Researcher: The target is a HoxE domain protein of the bidirectional hydrogenase complex, from Bacillota: MMTINICIGSACHLKGSYNVVSELQEMIEESGLGDRVELTGVFCLGHCTDAVSVQIGDEVFSVNTDNVGEFFKNQVLAKI

The starting binder is an antibody Fv: VH: QVQLVQSGAEVKKPGSSVKVSCKASGGTSPAYLISWVRQAPGQGLEYLGYIESFNGRTRYNQKFKGRVTITADKSTSTAYMELSSLRSEDTAVYYCARAEIDLRDFEIGFYWGQGTMVTVSS VL: DVVMTQSPLSLPVTLGQPASISCRSSQSLLNKYLYFFFYWFQQRPGQSPRRLIYKVSNRSSGVPDRFSGSGSGTDFTLKISRVEAEDVGVYYCMQMLNDQWTFGQGTKLEIK

The two are predicted to dock like this:
């Protein structure tokens, strides 16, 4: 089970966390990964980034609608 | 559905500490926090702090700086709030509240415990 | 930091008449994305609070349509179109900005 932690705090909300969540949920469903990948919302990841902060394991990524596809390919599909 | 059951009423002397428990049953959302809120007799709701379930991170109201500690034990589905250096002004009903993050509907659901009366008297 | 100010603090209302409760935040909800963090809670006598309105204007499940929420920026309003006996209690606005929960003082609604 891969767990993706997504910042939904007020700063990340302004940076578009709703849209990032929606796109990730769609990609997980379309890839049939619902039983192997779990999205969780958190208010504090400890570090801000330029876009929405997203954590897998100990790594934090800066994700927006422009790069979410590459994030999913490189950090989810490639590592599952 | 989630149910929260808190520990029983407590009578404490000034200067002592109290630790209130909040045990959850039902509900298996992986994304939630447990917040603690108190209500002095005849007064409004006052936030103390919260703990996030997944990462164990805590956040406290600075008004209670250094006096409140919130912990959780995932194995028993129980959160705890400890308030130290008690004063008569700390007499209140103490609530735990579970805020569940639902990314599917992008909302927060709230579930409240029954409250724990803490009386501080000499 | 953030202060939520409710008005009035005491609201006696005749059965069947409308009621209106104001909530002002010292920090602006800059746009509708931050409405995610704004709530109204109802606390009936002797009970724990419950979520009444979320995201400024959405009714929780089981809340009658006589309840409505509105507002933007710093000013928010809860309205009850026709007060019923079961509406007696204390109403709180609440916001979760800056990783803190902040409640208004509460408005006690009573039937006069």
């Amino acid at each position: 089970m891969m767990t993706i932690n997504i910042c939904i705090g007020s700063a990340c909300h302004l940076k578009g966390s709703y849209n990032v969540v929606s796109e990730l949920q769609e990609m997980i469903e379309e890839s049939g990964l619902g039983d192997r990948v779990e999205l969780t919302g958190v208010f504090c990841l400890g570090h801000c980034t330029d876009a929405v902060s997203v954590q897998i394991g100990d790594e934090v990524f800066s994700v927006n609608t422009d790069n979410v596809g590459e994030f999913f390919k490189n950090q989810v599909l490639a590592k599952i | 559905q989630v149910q929260l059951v808190q520990s029983g009423a407590e009578v404490k002397k000034p200067g002592s500490s109290v630790k209130v428990s909040c045990k959850a049953s039902g509900g298996t959302s992986p994304a939630y926090l447990i917040s603690w809120v108190r209500q002095a007799p005849g007064q409004g709701l006052e936030y103390l702090g919260y703990i996030e379930s997944f990462n164990g991170r805590t956040r406290y109201n600075q008004k209670f700086k250094g006096r409140v500690t919130i912990t959780a034990d995932k194995s028993t589905s129980t959160a705890y709030m400890e308030l130290s250096s008690l004063r008569s002004e700390d007499t209140a009903v103490y609530y735990c509240a579970r805020a569940e993050i639902d990314l599917r509907d992008f909302e927060i659901g709230f579930y409240w415990g029954q409250g724990t009366m803490v009386t501080v008297s000499s | 930091d953030v202060v939520m100010t409710q008005s009035p603090l005491s609201l006696p209302v005749t059965l069947g008449q409308p009621a209106s409760i104001s909530c002002r935040s010292s920090q602006s909800l800059l746009n509708k994305y931050l409405y995610f963090f704004f709530y109204w809670f109802q606390q009936r006598p002797g009970q724990s609070p419950r979520r009444l309105i979320y995201k400024v204007s959405n009714r929780s499940s089981g809340v009658p349509d006589r309840f409505s929420g509105s507002g933007s920026g710093t000013d928010f309003t809860l309205k009850i179109s026709r007060v019923e006996a079961e509406d007696v209690g204390v109403y709180y606005c609440m916001q979760m900005l800056n990783d803190q929960w902040t409640f208004g003082q509460g408005t006690k609604l009573e039937i006069k």

How does it sit?

Modeller: Every structure and binding effect here is computed by a predictive model, not measured. H: and L: mark the antibody's heavy and light chains, each numbered sequentially, and target residues have no prefix.

H:L33, H:E52, H:I101, H:I108 and L:M96 surround the target's F43. From CDR-H3, H:L103 and H:F106 reach the helix carrying V21, while L:F36 and L:F37 in CDR-L1 meet the target's H13.

Researcher: What does H:R57→Y do?

Modeller: Predicted binding is about the same. Tyrosine rests against C44 as this CDR-H2 arginine does, suggesting that the charge matters little in this pose. The start remains the working design.

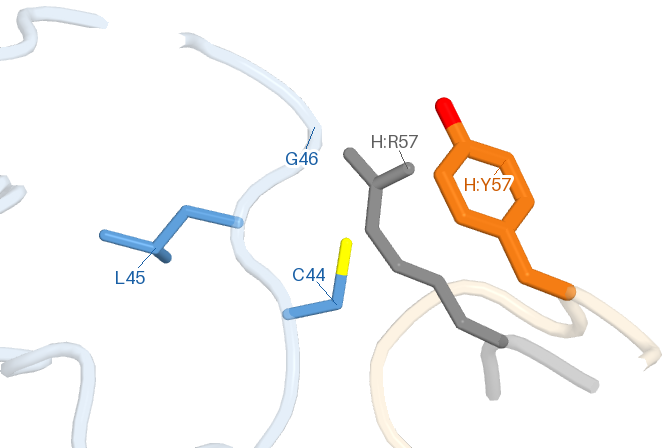
H:R57→Y beside C44, L45 and G46, with the old side chain gray, the new one orange and target residues blue. Throughout, dashed lines are the polar contacts of just the one model drawn; the text counts only contacts that most of the models share.

Researcher: And L:F36→Q?

Modeller: It is expected to hurt badly. The phenylalanine lies against I8 and H13, and with glutamine the antibody cannot be placed reliably. A flexible polar amide probably cannot replace the ring's broad nonpolar face.

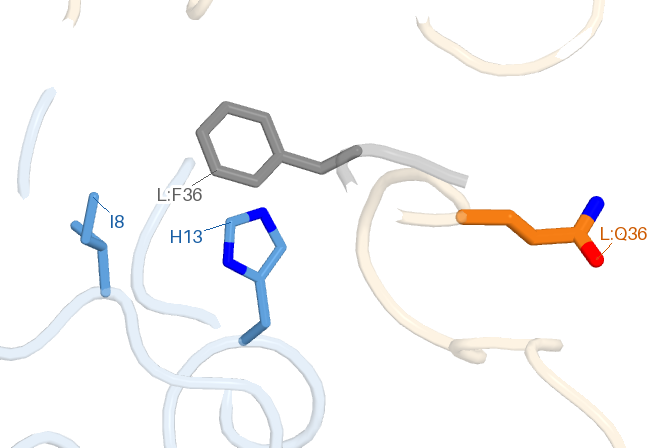
L:F36→Q near I8 and H13, overlaid on the earlier pose.

Researcher: What about H:L33→H, H:Y50→F and L:F36→Y together?

Modeller: That variant is predicted to bind far worse. Beforehand, H:L33 contacts F43, H:Y50 grazes it, and L:F36 covers I8 and H13. Afterwards there is no dependable pose. Added polarity at nonpolar contacts may be responsible, but no single mutation can be blamed.

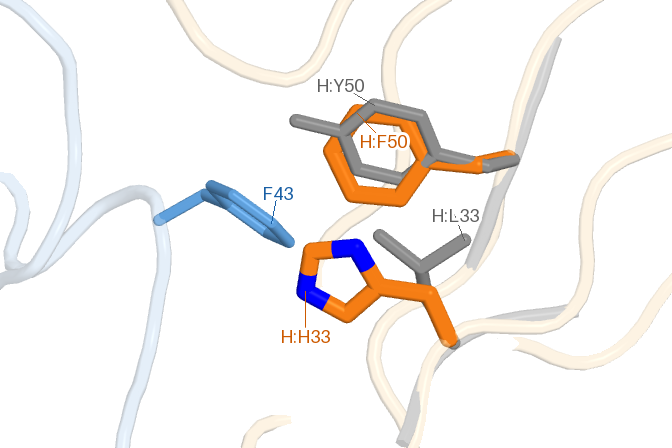
H:L33→H and H:Y50→F around F43, overlaid on the earlier pose.

Researcher: How does H:R57→L fare?

Modeller: It is expected neither to help nor to hurt. Leucine gives up arginine's contact with C44 and only brushes G46. Elsewhere, H:F54 gains Q55 and L:L34 loses S10.

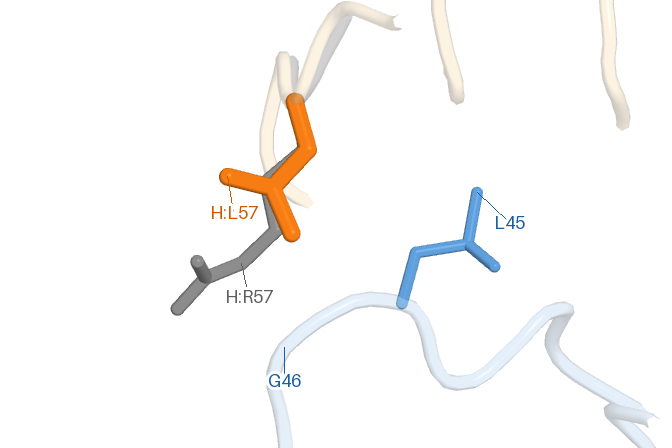
H:R57→L near L45 and G46, with the old binder overlaid on the new pose.

Researcher: And H:R57→Q?

Modeller: Again, predicted binding hardly moves. Glutamine only skims C44 and G46, so a firm contact from this position to C44 seems dispensable in the starting design.

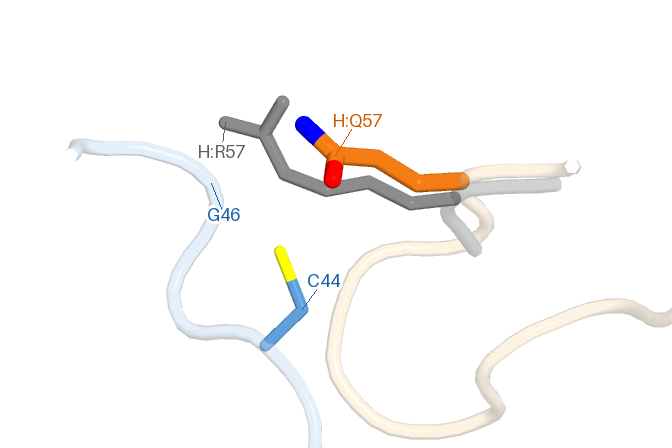
H:R57→Q near C44 and G46, with the old binder overlaid on the new pose.

Researcher: What comes of combining H:I101→N, L:F37→H and L:M96→V?

Modeller: They are expected to hurt severely. Originally H:I101 touches I8, G41 and F43, L:F37 covers G9, S10 and H13, and L:M96 in CDR-L3 meets F43. The variant has no trustworthy placement. Lost nonpolar surface is a plausible cause, though the three effects cannot be separated.

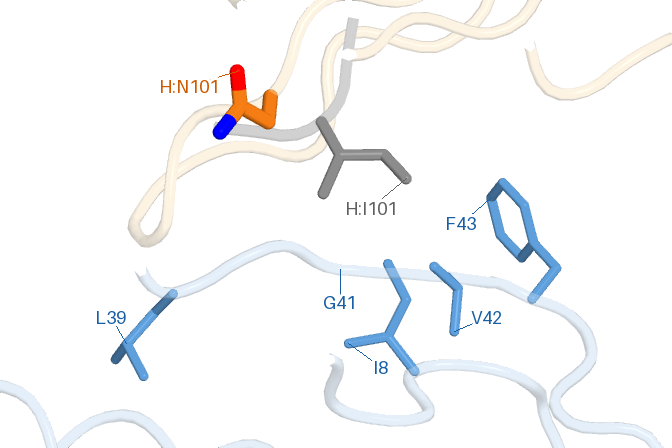
H:I101→N near I8, G41 and F43, overlaid on the earlier pose.

Researcher: What happens with L:Y33→F in CDR-L1?

Modeller: No real change is predicted. Tyrosine grazes the target's H13, whereas the ring without its hydroxyl settles against Y18. H:I101 also gains V42, but L:L34 loses S10. The working design is still the start.

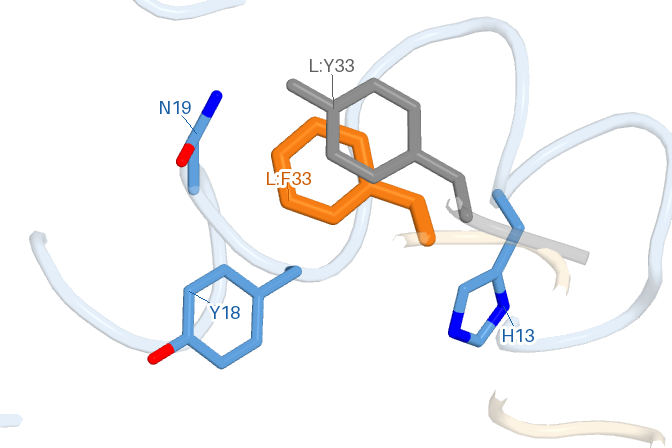
L:Y33→F near H13, Y18 and N19.

Researcher: And H:F54→V in CDR-H2?

Modeller: It is expected to help, and this variant becomes the working design. Phenylalanine leans on N5, while valine meets V42, and H:R59 picks up C44. The small branched side chain may let the loop sit more snugly against the target's strand.

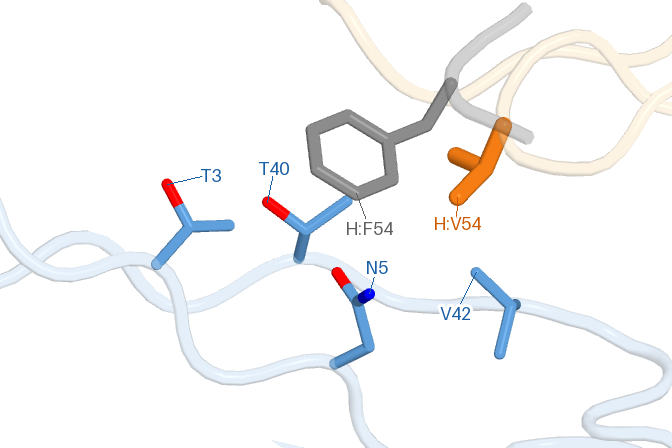
H:F54→V near N5, T40 and V42.

Researcher: What does H:F106→W do on that background?

Modeller: The variant is predicted to bind better and takes over as the working design. Both rings touch I8, H13, Y18 and V21, but the larger indole probably fills that space more fully. H:R57 gains L45, H:L103 gains I8 and L:F37 gains F43, while H:R59 loses C44 and H:I101 loses G41.

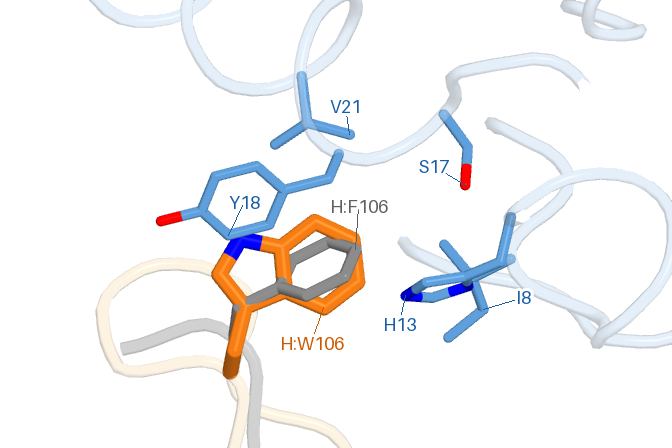
H:F106→W among I8, H13, Y18 and V21.

Researcher: How does H:R57→Y fare in this design?

Modeller: Here it is expected to hurt. Arginine now lies along C44, L45 and G46 and hydrogen-bonds to the L45 backbone. Tyrosine keeps those neighbours but loses the bond, which may explain why a previously neutral mutation has a cost.

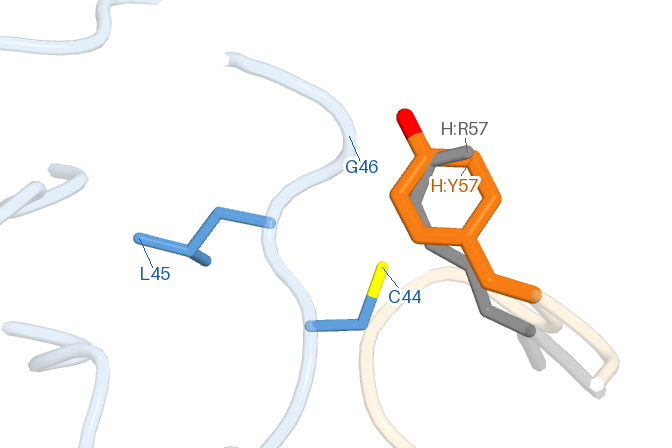
H:R57→Y beside C44, L45 and G46.

Researcher: What about H:L33→A in CDR-H1?

Modeller: Worse binding is predicted. Alanine touches F43 as leucine does, but offers less surface. H:L103 loses I8 and L:F37 loses F43, yet H:I101 gains G41 and H:I108 gains F43, so the contacts give no clear explanation.

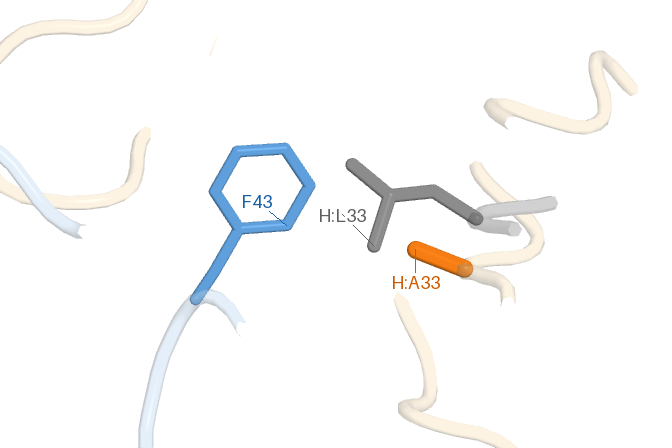
H:L33→A beside F43.

Researcher: And a round with H:L33→Q, H:R104→K and L:F36→W?

Modeller: Together they are expected to hurt. Glutamine retains F43, and lysine, like arginine, only skims Q25. Tryptophan keeps I8 and H13 and adds a hydrogen bond to H13, but H:E52 loses its bond to the C44 backbone. That loss or polarity beside F43 could matter, though no mutation is isolated.

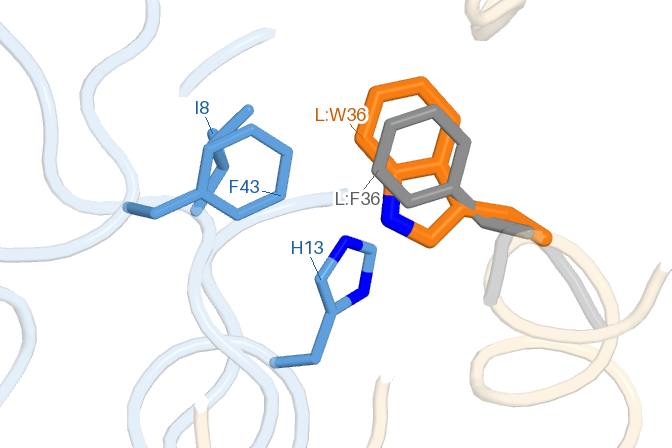
L:F36→W near I8, H13 and F43.

Researcher: What does H:L33→N do alone?

Modeller: That variant is predicted to bind worse. Asparagine keeps leucine's contact with F43, but L:F37 loses its own, while L:D99 gains a hydrogen bond to the S10 backbone. An amide is probably a poor partner for the F43 ring.

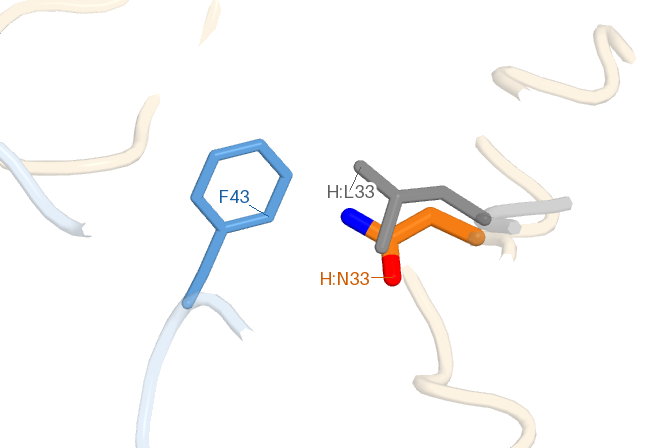
H:L33→N beside F43.

Researcher: And H:E52→D in CDR-H2?

Modeller: It is expected to hurt. Glutamate rests on V42 and F43 and hydrogen-bonds to the backbone of F43 and C44. Aspartate merely brushes V42 and F43. It has the same charge but is one carbon shorter, apparently too short to make those bonds.

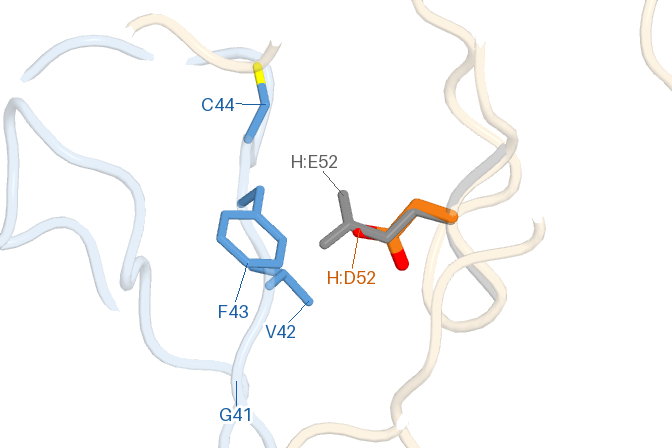
H:E52→D near V42, F43 and C44.

Researcher: What about H:R57→D?

Modeller: Predicted binding is worse. Arginine's contacts along C44 to G46 and its backbone bond shrink to a glancing touch on C44. H:E52 also lets go of V42 and F43, perhaps because the two acidic side chains repel each other.

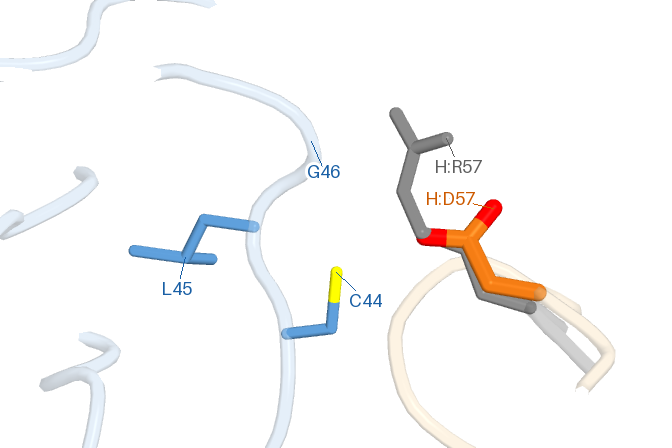
H:R57→D near C44, L45 and G46.

Researcher: How does L:F36→Q fare in the current working design?

Modeller: Once more it is expected to hurt greatly. Without the ring against I8 and H13, no reliable pose emerges. The two heavy-chain gains evidently cannot make up for it.

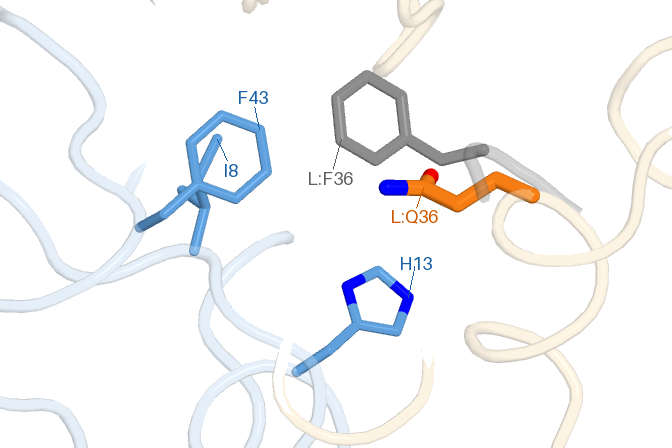
L:F36→Q near I8, H13 and F43, overlaid on the earlier pose.

Researcher: And H:L33→A, H:D105→R and L:Y33→E together?

Modeller: This combination is predicted to bind better and becomes the working design. Alanine keeps F43, and neither residue at H:105 has a lasting target contact. L:Y33 rests on Y18, whereas glutamate just brushes H13 and L14. H:I101 gains G41 and V42 and H:I108 gains F43, while H:L103 loses I8 and L:F37 loses F43.

Since H:L33→A alone is expected to hurt, the benefit presumably needs one or both of its companions. The contacts do not show how.

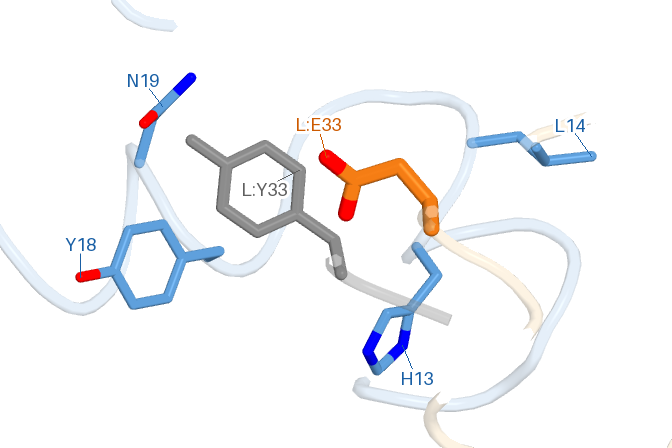
L:Y33→E near H13, L14 and Y18.

Researcher: Which design is best overall?

Modeller: That last one, which is predicted to bind far better than the start, with a confidently modelled interface. It carries H:L33→A, H:F54→V, H:D105→R, H:F106→W and L:Y33→E: VH: QVQLVQSGAEVKKPGSSVKVSCKASGGTSPAYAISWVRQAPGQGLEYLGYIESVNGRTRYNQKFKGRVTITADKSTSTAYMELSSLRSEDTAVYYCARAEIDLRRWEIGFYWGQGTMVTVSS VL: DVVMTQSPLSLPVTLGQPASISCRSSQSLLNKELYFFFYWFQQRPGQSPRRLIYKVSNRSSGVPDRFSGSGSGTDFTLKISRVEAEDVGVYYCMQMLNDQWTFGQGTKLEIK

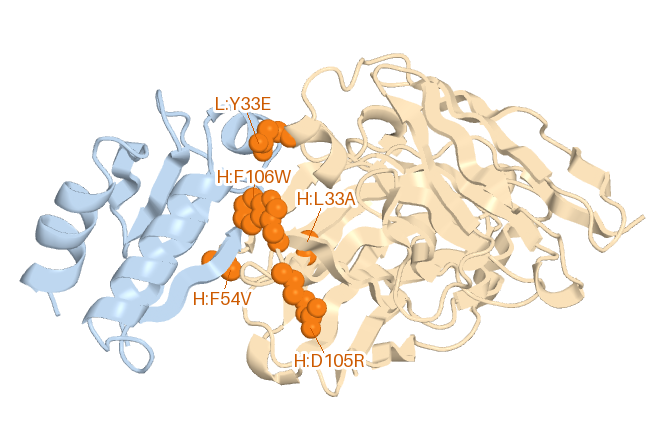
The final complex, with the target pale blue, the binder pale orange and side chains that differ from the start as orange spheres.

Researcher: What does this target want from a binder?

Modeller: The predictions favor nonpolar cover for two patches. F43 is enclosed by H:A33, H:I101, H:I108 and L:M96. The surface around I8, H13, Y18 and V21 takes H:L103 and the rings of H:W106, L:F36 and L:F37, with tryptophan preferred over phenylalanine at H:106.

Along V42 to G46, they favor compact valine at H:54, a glutamate at H:52 long enough to reach the backbone, and arginine at H:57. H:N55 adds another backbone hydrogen bond.

They argue against glutamine at L:36, polar side chains at H:33, aspartate at H:52 or H:57, and making several nonpolar contacts more polar at once. Both H:57 and H:33 show that a mutation's predicted effect needs to be judged with the rest of the design.